# Designing a nanobody against a bacterial RidA family protein

Target, a bacterial RidA family protein: MINRISTPFSYSSAVVAGDSVFLGLHRGFGQSFTEQIHNTFSHLKETLNQLDIPLGNVVKVNVYLKHIKDLPEMEQVFFEYFEKDKFPARMTSTTDFFDSDCLLMIDGIAYKGLN

Starting nanobody, numbered sequentially along the chain: QVQLVESGGGLVQPGGSLRLSCAASGFKNVFKPNSTSGWFRQAPGQGLEAVAAISGSGGSTYYADSVKGRFTISRDNSKNTLYLQMNSLRAEDTAVYYCAAARFPGSVNAEYYAYWGQGTLVTVSS

Backbone model:
């Protein structure tokens, strides 16, 4: 059983396979890292809401940063979006983006089941 | 196959208002909550400028500094339509306005927009 939240392009925002949800790229508007990261979380919540999944069901994230200097702020913002004992597994890396104004993207995996 | 069609342009006096509409056909997913769309403009002899963009949910927006507080982007996914409300119009707002759908969420760079309308002319003149 595979369901998709499609886009008009060659990728899906999410793919549901059984109880697992594979999240594609998510990115928000903004001139600053602060604006982009908060709007990226808004974009993630929008995708998850279409599936009736709370943000707390995200079990894995990858954070892609343009600049390593933004890592401390990224870490602080995670405390705003996840409960202290429910942080997802996380890997953070740096990369260049095709869009030169992009400062971060997030993808990940969510779990639909109840524990 | 996607067609985007702008409407609502025309001649208006400085300080006036216009509402642009962009109807999508042939591409049912253009204005779904998971896609970014926006408005661009091109004044005579100038390059394209991003005017406003909106996330799929409508919960996040971008506005160029030149239009902040005056223009409002919105979408009606049930009508497959994107809107631009333009208030307090100025002569420098005179341009051809284009609606477009982005390849990536959060982008305001025209190079990364894949589907474009043919444009509607807005002229602001006394």
């Amino acid at each position: 059983m595979i369901n998709r939240i499609s886009t008009p392009f060659s990728y899906s925002s999410a793919v549901v396979a059984g109880d697992s949800v594979f999240l594609g790229l998510h990115r928000g508007f903004g001139q600053s890292f602060t604006e982009q990261i908060h709007n990226t979380f808004s974009h993630l919540k929008e995708t998850l809401n279409q599936l009736d999944i709370p943000l707390g069901n995200v079990v894995k994230v990858n954070v892609y940063l343009k600049h390593i200097k933004d890592l401390p702020e990224m870490e602080q913002v995670f405390f705003e979006y996840f409960e202290k004992d429910k942080f997802p597994a996380r890997m953070t890396s740096t990369t260049d983006f095709f869009d030169s104004d992009c400062l971060l993207m997030i993808d990940g995996i969510a779990y639909k089941g109840l524990n | 196959q996607v067609q985007l069609v702008e409407s609502g342009g025309g001649l208006v006096q400085p300080g006036g208002s216009l509402r642009l509409s962009c109807a999508a056909s042939g591409f049912k997913n253009v204005f779904k909550p998971n896609s970014t769309s926006g408005w661009f403009r091109q004044a005579p002899g100038q390059g394209l400028e991003a005017v406003a963009a909106i996330s799929g949910s409508g919960g996040s927006t971008y506005y160029a500094d030149s239009v902040k507080g005056r223009f409002t982007i919105s979408r009606d996914n049930s009508k497959n339509t994107l809107y631009l409300q333009m208030n307090s119009l100025r002569a420098e707002d005179t341009a051809v306005y284009y609606c477009a759908a982005a390849r990536f969420p959060g982008s305001v760079n025209a190079e990364y927009y894949a589907y474009w309308g043919q444009g509607t002319l807005v002229t602001v003149s006394s």

Every structure and binding outcome here is a computed prediction rather than a measurement.

Variant 1. True or false: a binder with Pro105 to Val and Gly106 to Trp would outperform the starting design. Prediction: false, it would underperform badly. These CDR3 residues start with Pro105 against target Leu25 and His43, and Gly106 grazing the target loop from Arg27 to Phe29. The variant has no reliable bound structure. Tryptophan may be too bulky here, though either mutation could be responsible. The starting design remains the incumbent, the best so far.

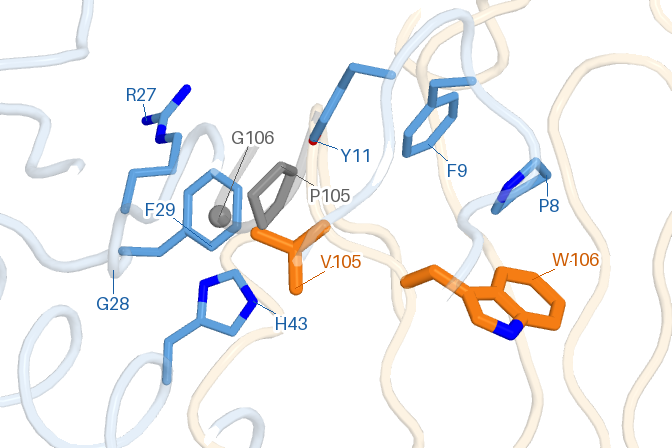
Pro105 to Val and Gly106 to Trp near target Arg27, Phe29 and His43, with old side chains gray, new ones orange and target residues blue. Throughout, dashed lines are the polar contacts of just the one model drawn; the description keeps to bonds found in a majority of the models.

Variant 2. Is Arg103 to Val in the binder harmful or helpful? Prediction: harmful, apparently. In the incumbent, this CDR3 residue hydrogen bonds through its backbone to target Tyr11; with valine, the binder's placement becomes uncertain. Valine could in principle make a backbone bond too, so its branched side chain may be disturbing the loop's shape.

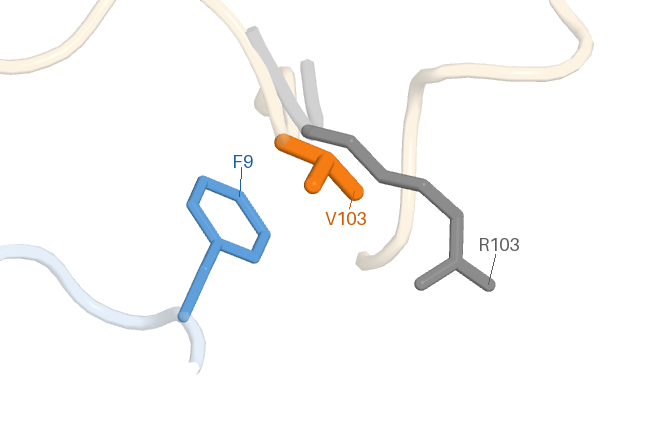
Arg103 to Val, shown with target Phe9.

Variant 3. Judge the binder with Asn34 to Phe and Arg103 to Asp: does binding drop? Prediction: yes, it drops sharply. Asn34 in CDR1 rests on target Ile5 and Ser13 and hydrogen bonds to the backbone of target Ser6, while Arg103 bonds to target Tyr11. No dependable complex emerges after mutation. Phenylalanine lacks asparagine's polar amide and aspartate reverses a charge, so either could contribute.

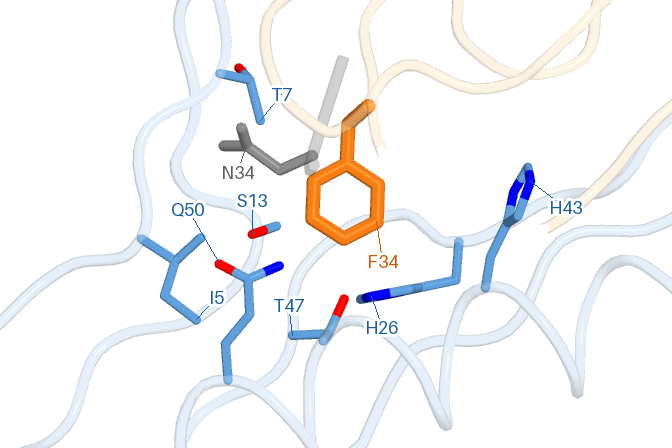
Asn34 to Phe among target Ile5, Ser13, His43 and Thr47.

Variant 4. What do Arg103 to Lys and Tyr115 to Trp do to the binder's affinity? Prediction: they lower it. In the incumbent's CDR3, Arg103 bonds to target Tyr11 and Tyr115 leans on target Phe9. The variant's contacts cannot be assigned with confidence. Keeping the positive charge is not enough in this pairing, although the larger ring at 115 could equally be the cause.

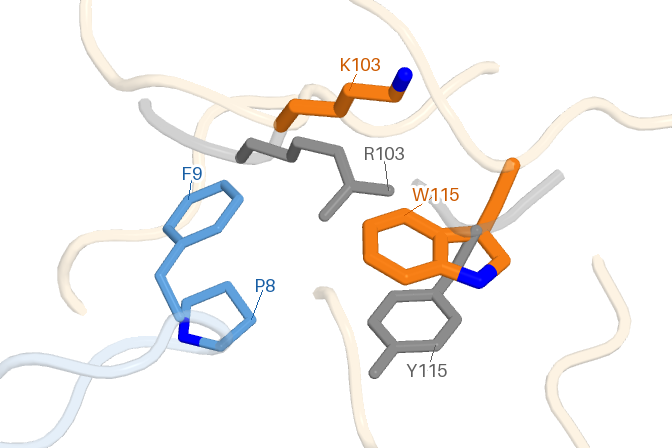
Arg103 to Lys and Tyr115 to Trp beside target Pro8 and Phe9.

Variant 5. If you tried Ser35 to Ile, Ser55 to Glu and Gly106 to Pro in the binder, what would you anticipate for binding? Prediction: a steep decline. The original residues, one per CDR, make only glancing contacts: Ser35 with target Pro8, Ser55 with target Phe29 and Glu46, and Gly106 with target Arg27 to Phe29. The variant finds no convincing fit. Glutamate might repel Glu46 and proline might strain CDR3, but the three effects cannot be separated.

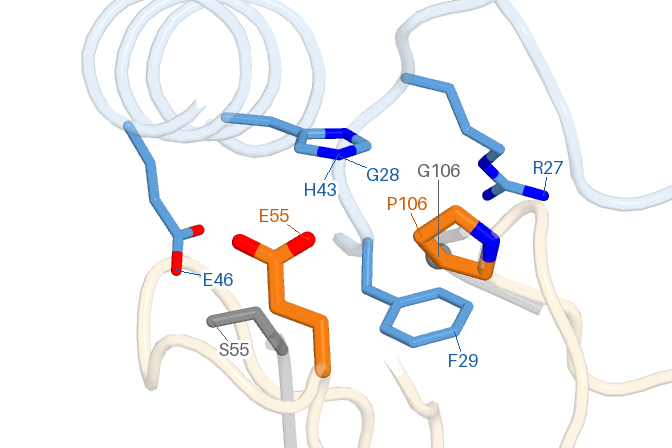
Gly106 to Pro and Ser55 to Glu near target Arg27, Phe29 and Glu46.

Variant 6. If Tyr112 to Glu went into the binder, would the complex be more or less stable? Prediction: about equally stable. Tyr112 in CDR3 lies against target Phe98 and Asp99 and hydrogen bonds to the Phe98 backbone. Glutamate keeps both packing contacts but loses the bond, while binder Phe104 trades target Phe98 for Tyr11. The tyrosine ring and its bond therefore seem dispensable here. The incumbent stays, keeping Tyr112.

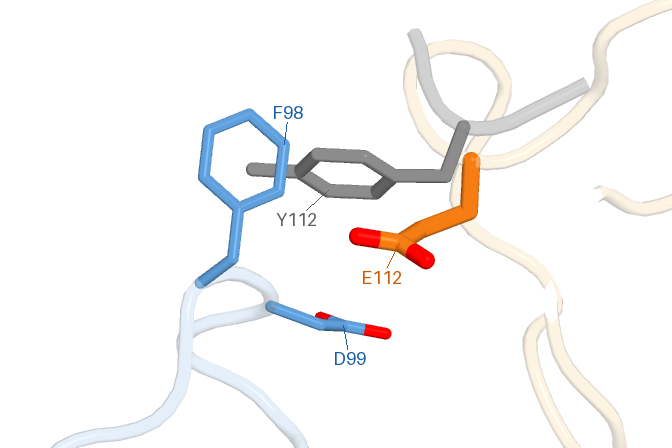
Tyr112 to Glu beside target Phe98 and Asp99.

Variant 7. True or false: a binder with Tyr62 to Met and Pro105 to Tyr would outperform the incumbent. Prediction: false, it would fall far short. Tyr62 in CDR2 presses on target Phe29, and Pro105 in CDR3 on target Leu25 and His43. With both replaced, the bound arrangement is unresolved. Losing an aromatic partner for Phe29 or crowding the proline's site could each explain this.

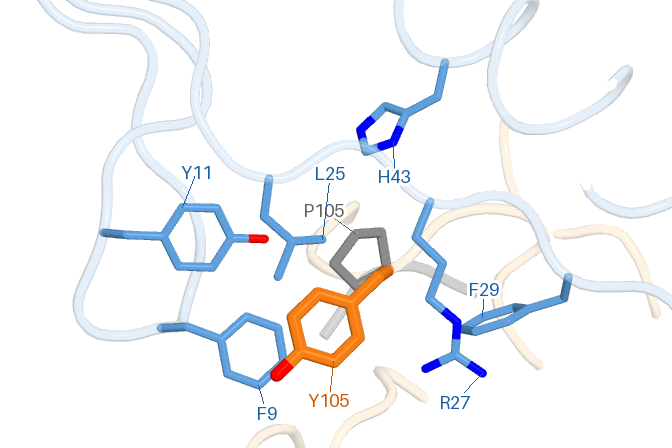
Pro105 to Tyr among target Tyr11, Leu25, Phe29 and His43.

Variant 8. Are Ser57 to Phe, Gly59 to Ser and Asn109 to Arg in the binder harmful or helpful? Prediction: helpful, apparently. In CDR2, Ser57 already touches and hydrogen bonds to Glu46 on the target helix. Phe57 bonds to it through the backbone and extends the packing to target Gln50. Gly59 has no consistent partner, whereas Ser59 bonds to Glu46 through both backbone and side chain. In CDR3, Asn109 only brushes target Asp99, but Arg109 forms a salt bridge with target Asp101. Better pairing with these acidic residues plausibly helps, though no single mutation can claim the credit. All three enter the new incumbent.

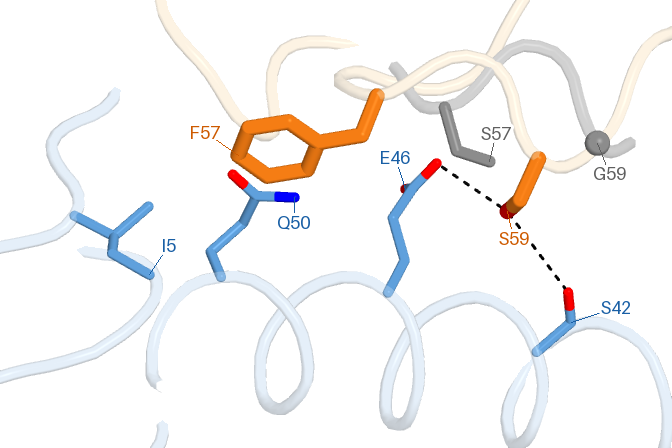
Ser57 to Phe and Gly59 to Ser near target Ser42, Glu46 and Gln50.

Variant 9. Judge the binder with Ser35 to Leu: does binding drop? Prediction: no, it climbs substantially. Ser35 in CDR1 meets only target Pro8, whereas leucine spans target Thr7, Pro8 and Phe9. Binder Phe27 also takes over from Val30 against Pro8, and binder Asn34 loses contact with target His43. The larger hydrophobic side chain probably covers this mostly nonpolar stretch more fully. Leu35 is carried forward.

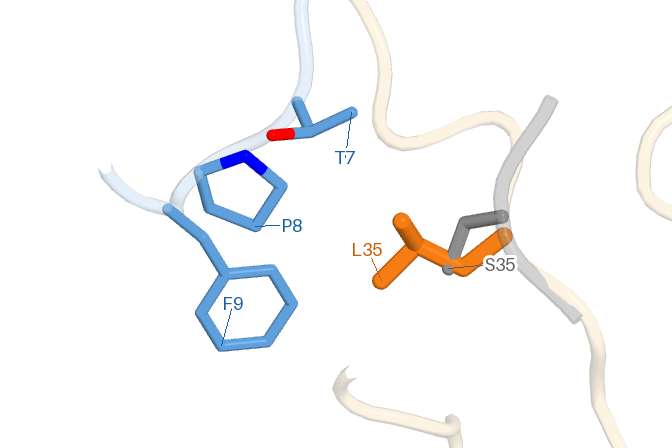
Ser35 to Leu beside target Thr7, Pro8 and Phe9.

Variant 10. What do Pro33 to Gly and Glu111 to Lys do to the binder's affinity? Prediction: they raise it. Pro33 in CDR1 has no lasting target contact, and glycine merely skims target Ser6, Thr7 and Ser13. Position 111 in CDR3 has no steady partner before or after. The contacts do not explain the gain; loop flexibility or overall charge might. Both mutations join the incumbent.

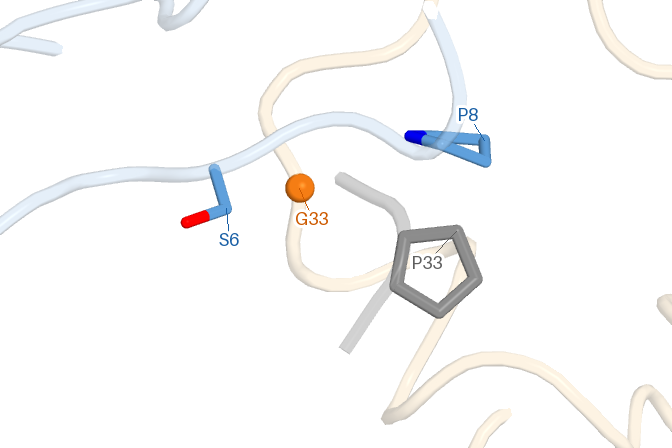
Pro33 to Gly near target Ser6 and Pro8.

Variant 11. If you tried Ser55 to Asn, Gly56 to Trp and Gly106 to Asp in the binder, what would you anticipate for binding? Prediction: a large decline. In the incumbent's CDR2, Ser55 and the Gly56 backbone hydrogen bond to target Glu46, while Gly106 in CDR3 lightly meets target Arg27 to Phe29. The variant cannot be placed reliably. Replacing two glycines may cost needed space or backbone freedom, though Asn55 could also contribute.

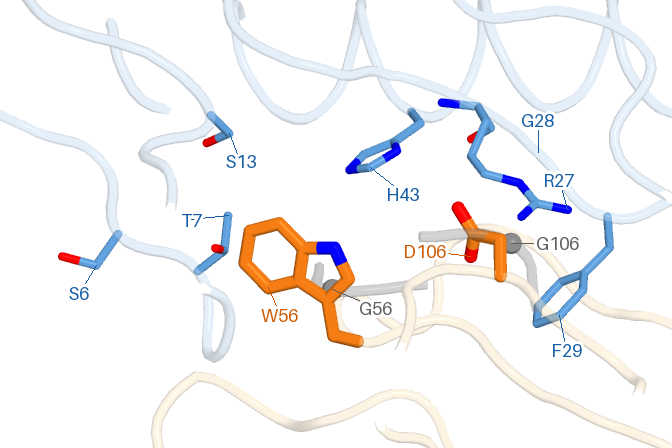
Gly106 to Asp and Gly56 to Trp with target Ser13, Arg27, Phe29 and His43.

Variant 12. If Leu35 to Phe went into the binder, would the complex be more or less stable? Prediction: less stable. Phenylalanine touches target Thr7, Pro8 and Phe9, just as leucine does. Neighbouring binder Asn34 gains contacts, but binder Ser55, Gly56 and Gly58 lose their hydrogen bonds to target Glu46. The ring may shift the binder enough to loosen CDR2, suggesting that leucine lies between too little bulk and too much.

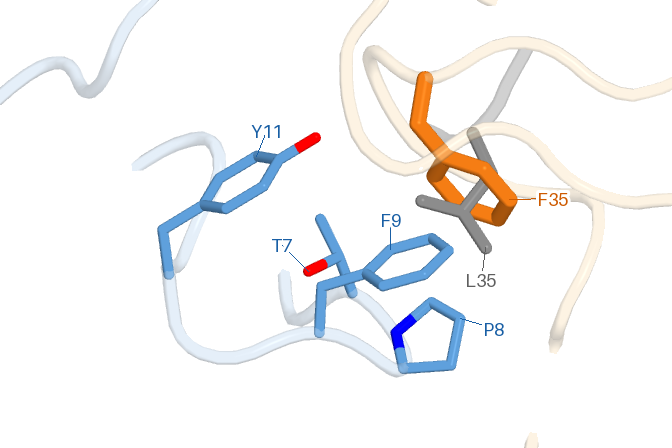
Leu35 to Phe with target Thr7, Pro8, Phe9 and Tyr11.

Variant 13. True or false: a binder with Pro105 to Leu would outperform the incumbent. Prediction: false, it would trail by a wide margin. Leucine keeps proline's contact with target Leu25 but exchanges His43 for His26 and Arg27, adding a backbone bond to Arg27. Elsewhere, binder Gly56 and Ser59 lose bonds to target Glu46 and Ser42 respectively, and binder Phe104 leaves target Tyr11. Proline's compact, rigid ring probably sets the fit of CDR3, consistent with the variants containing valine or tyrosine here.

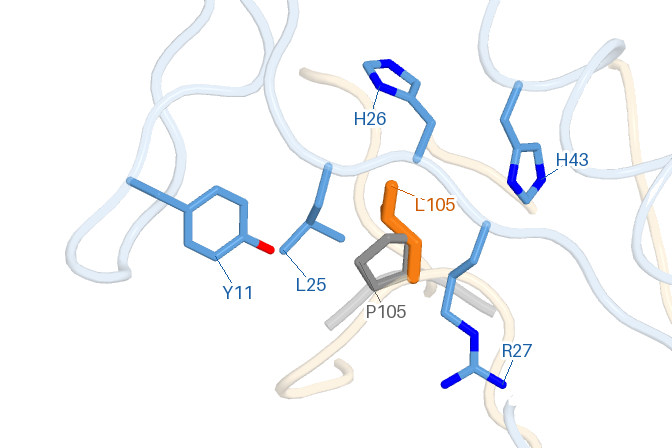
Pro105 to Leu among target Leu25, His26, Arg27 and His43.

Variant 14. Are Gly58 to Arg, Tyr62 to Trp and Arg103 to Pro in the binder harmful or helpful? Prediction: very harmful, apparently. Beforehand, the Gly58 backbone bonds to target Glu46, Tyr62 rests on target Phe29, and Arg103 touches target Phe9 while bonding to Tyr11. Afterwards there is no trustworthy arrangement to inspect. Proline removes a backbone hydrogen bond donor from CDR3, but added bulk in CDR2 is another possible cause.

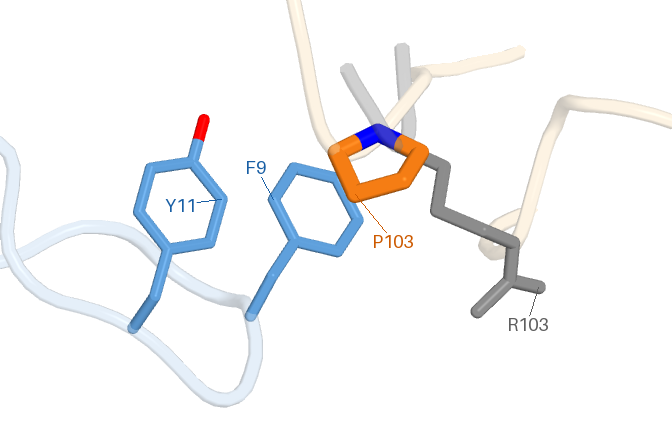
Arg103 to Pro beside target Phe9 and Tyr11.

Variant 15. Judge the binder with Gly56 to Phe: does binding drop? Prediction: yes, it drops. The glycine's backbone hydrogen bond to target Glu46 gives way to a faint touch, and binder Ser59 loses its bond to the backbone of target Ser42. Glycine likely lets this CDR2 turn aim its backbone at the glutamate, and the new ring offers little packing in return.

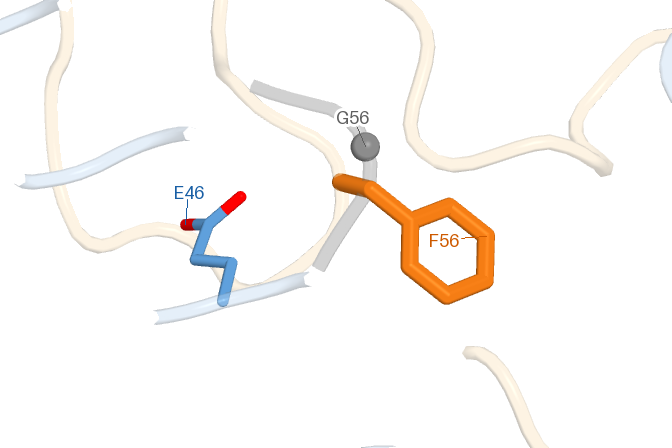
Gly56 to Phe beside target Glu46.

Variant 16. What do Tyr112 to Pro and Tyr115 to Met do to the binder's affinity? Prediction: they lower it. Pro112 still touches target Asp99 but gives up tyrosine's packing on target Phe98 and its bonds to the Phe98 and Ser100 backbones. Met115 retains contact with target Pro8 and Phe9. Farther away, binder Ser55, Gly56 and Gly58 lose their bonds to target Glu46. Since glutamate at 112 is tolerated in the starting design, proline's backbone constraint or the mutation at 115 may matter more than losing the ring at 112.

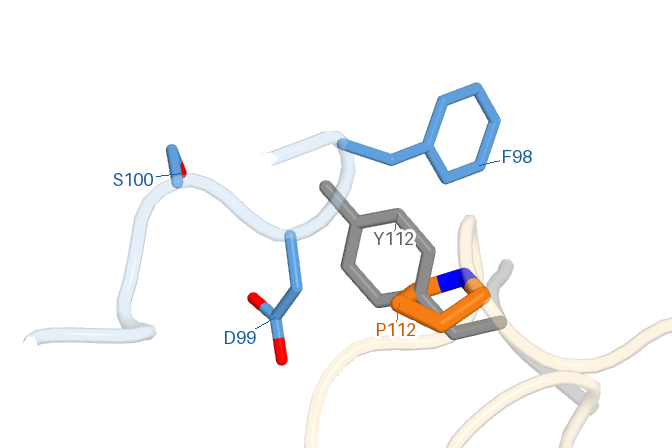
Tyr112 to Pro near target Phe98, Asp99 and Ser100.

Variant 17. If you tried Phe57 to Leu and Tyr112 to Lys in the binder, what would you anticipate for binding? Prediction: a decline. Leu57 preserves the contacts with target Glu46 and Gln50, and Lys112 those with target Phe98 and Asp99, though not the bond to Ser100. Binder Arg109 gains a salt bridge to target Asp99, while binder Ser59 loses its bond to target Ser42. These mixed changes do not clearly explain the result, and the incumbent stands.

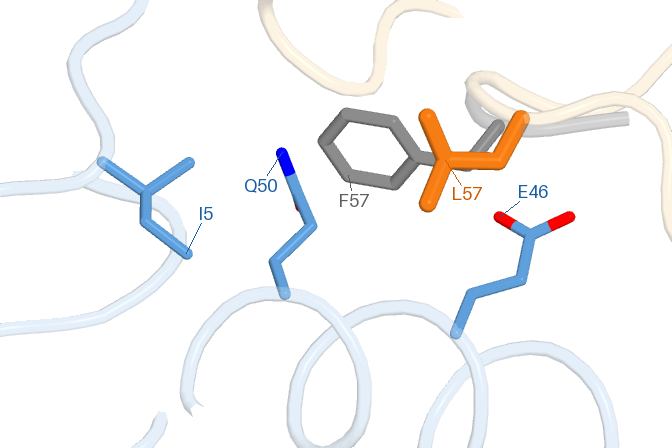
Phe57 to Leu near target Ile5, Glu46 and Gln50.

The best design overall is variant 10, which carries Pro33 to Gly, Ser35 to Leu, Ser57 to Phe, Gly59 to Ser, Asn109 to Arg and Glu111 to Lys. Its interface is modelled with confidence, and it is predicted to bind far better than the starting nanobody.

Final sequence: QVQLVESGGGLVQPGGSLRLSCAASGFKNVFKGNLTSGWFRQAPGQGLEAVAAISGFGSSTYYADSVKGRFTISRDNSKNTLYLQMNSLRAEDTAVYYCAAARFPGSVRAKYYAYWGQGTLVTVSS

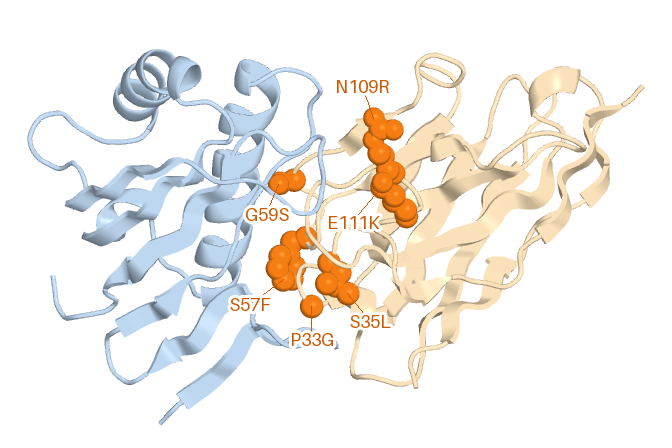
The whole final complex, with the target pale blue, the binder pale orange and side chains that differ from the start as orange spheres.

What does this target want from a binder? Along the target loop from Thr7 to Phe9, the predictions favor a medium-sized hydrophobic side chain at binder position 35. Leucine beats both serine and phenylalanine and gives the only gain traceable to a single mutation. Binder Phe27, Ala114 and Tyr115 cover the same loop, while polar Asn34 bonds to target His43 and Thr47.

At target Glu46, they favor a CDR2 turn rich in hydrogen bond donors: hydroxyls at binder Ser55 and Ser59, and the backbone from Gly56 through Ser59, with Phe57 reaching target Gln50. Several variants predicted to bind less well lose bonds here, even when their mutations lie in other loops. Binder Thr36, Ala53, Tyr62 and Val108 supply packing surface around target Phe29.

In CDR3, they favor keeping rigid Pro105 against target Leu25 and His43, Arg103 beside target Tyr11, and aromatic Phe104 between them. The target's acidic loop meets polar or positive partners, with binder Ser107 at Asp99 and binder Arg109 at Asp101, although the arginine's benefit is never isolated.

The predictions argue against replacing Pro105 or Arg103, adding bulk at Gly56, or enlarging Leu35 to an aromatic ring. Binder Gly106 and Tyr62 also seem best kept, though that evidence comes only from combined mutations. Overall, they favor added contact that leaves the existing loop shapes and the bonds around target Glu46 intact.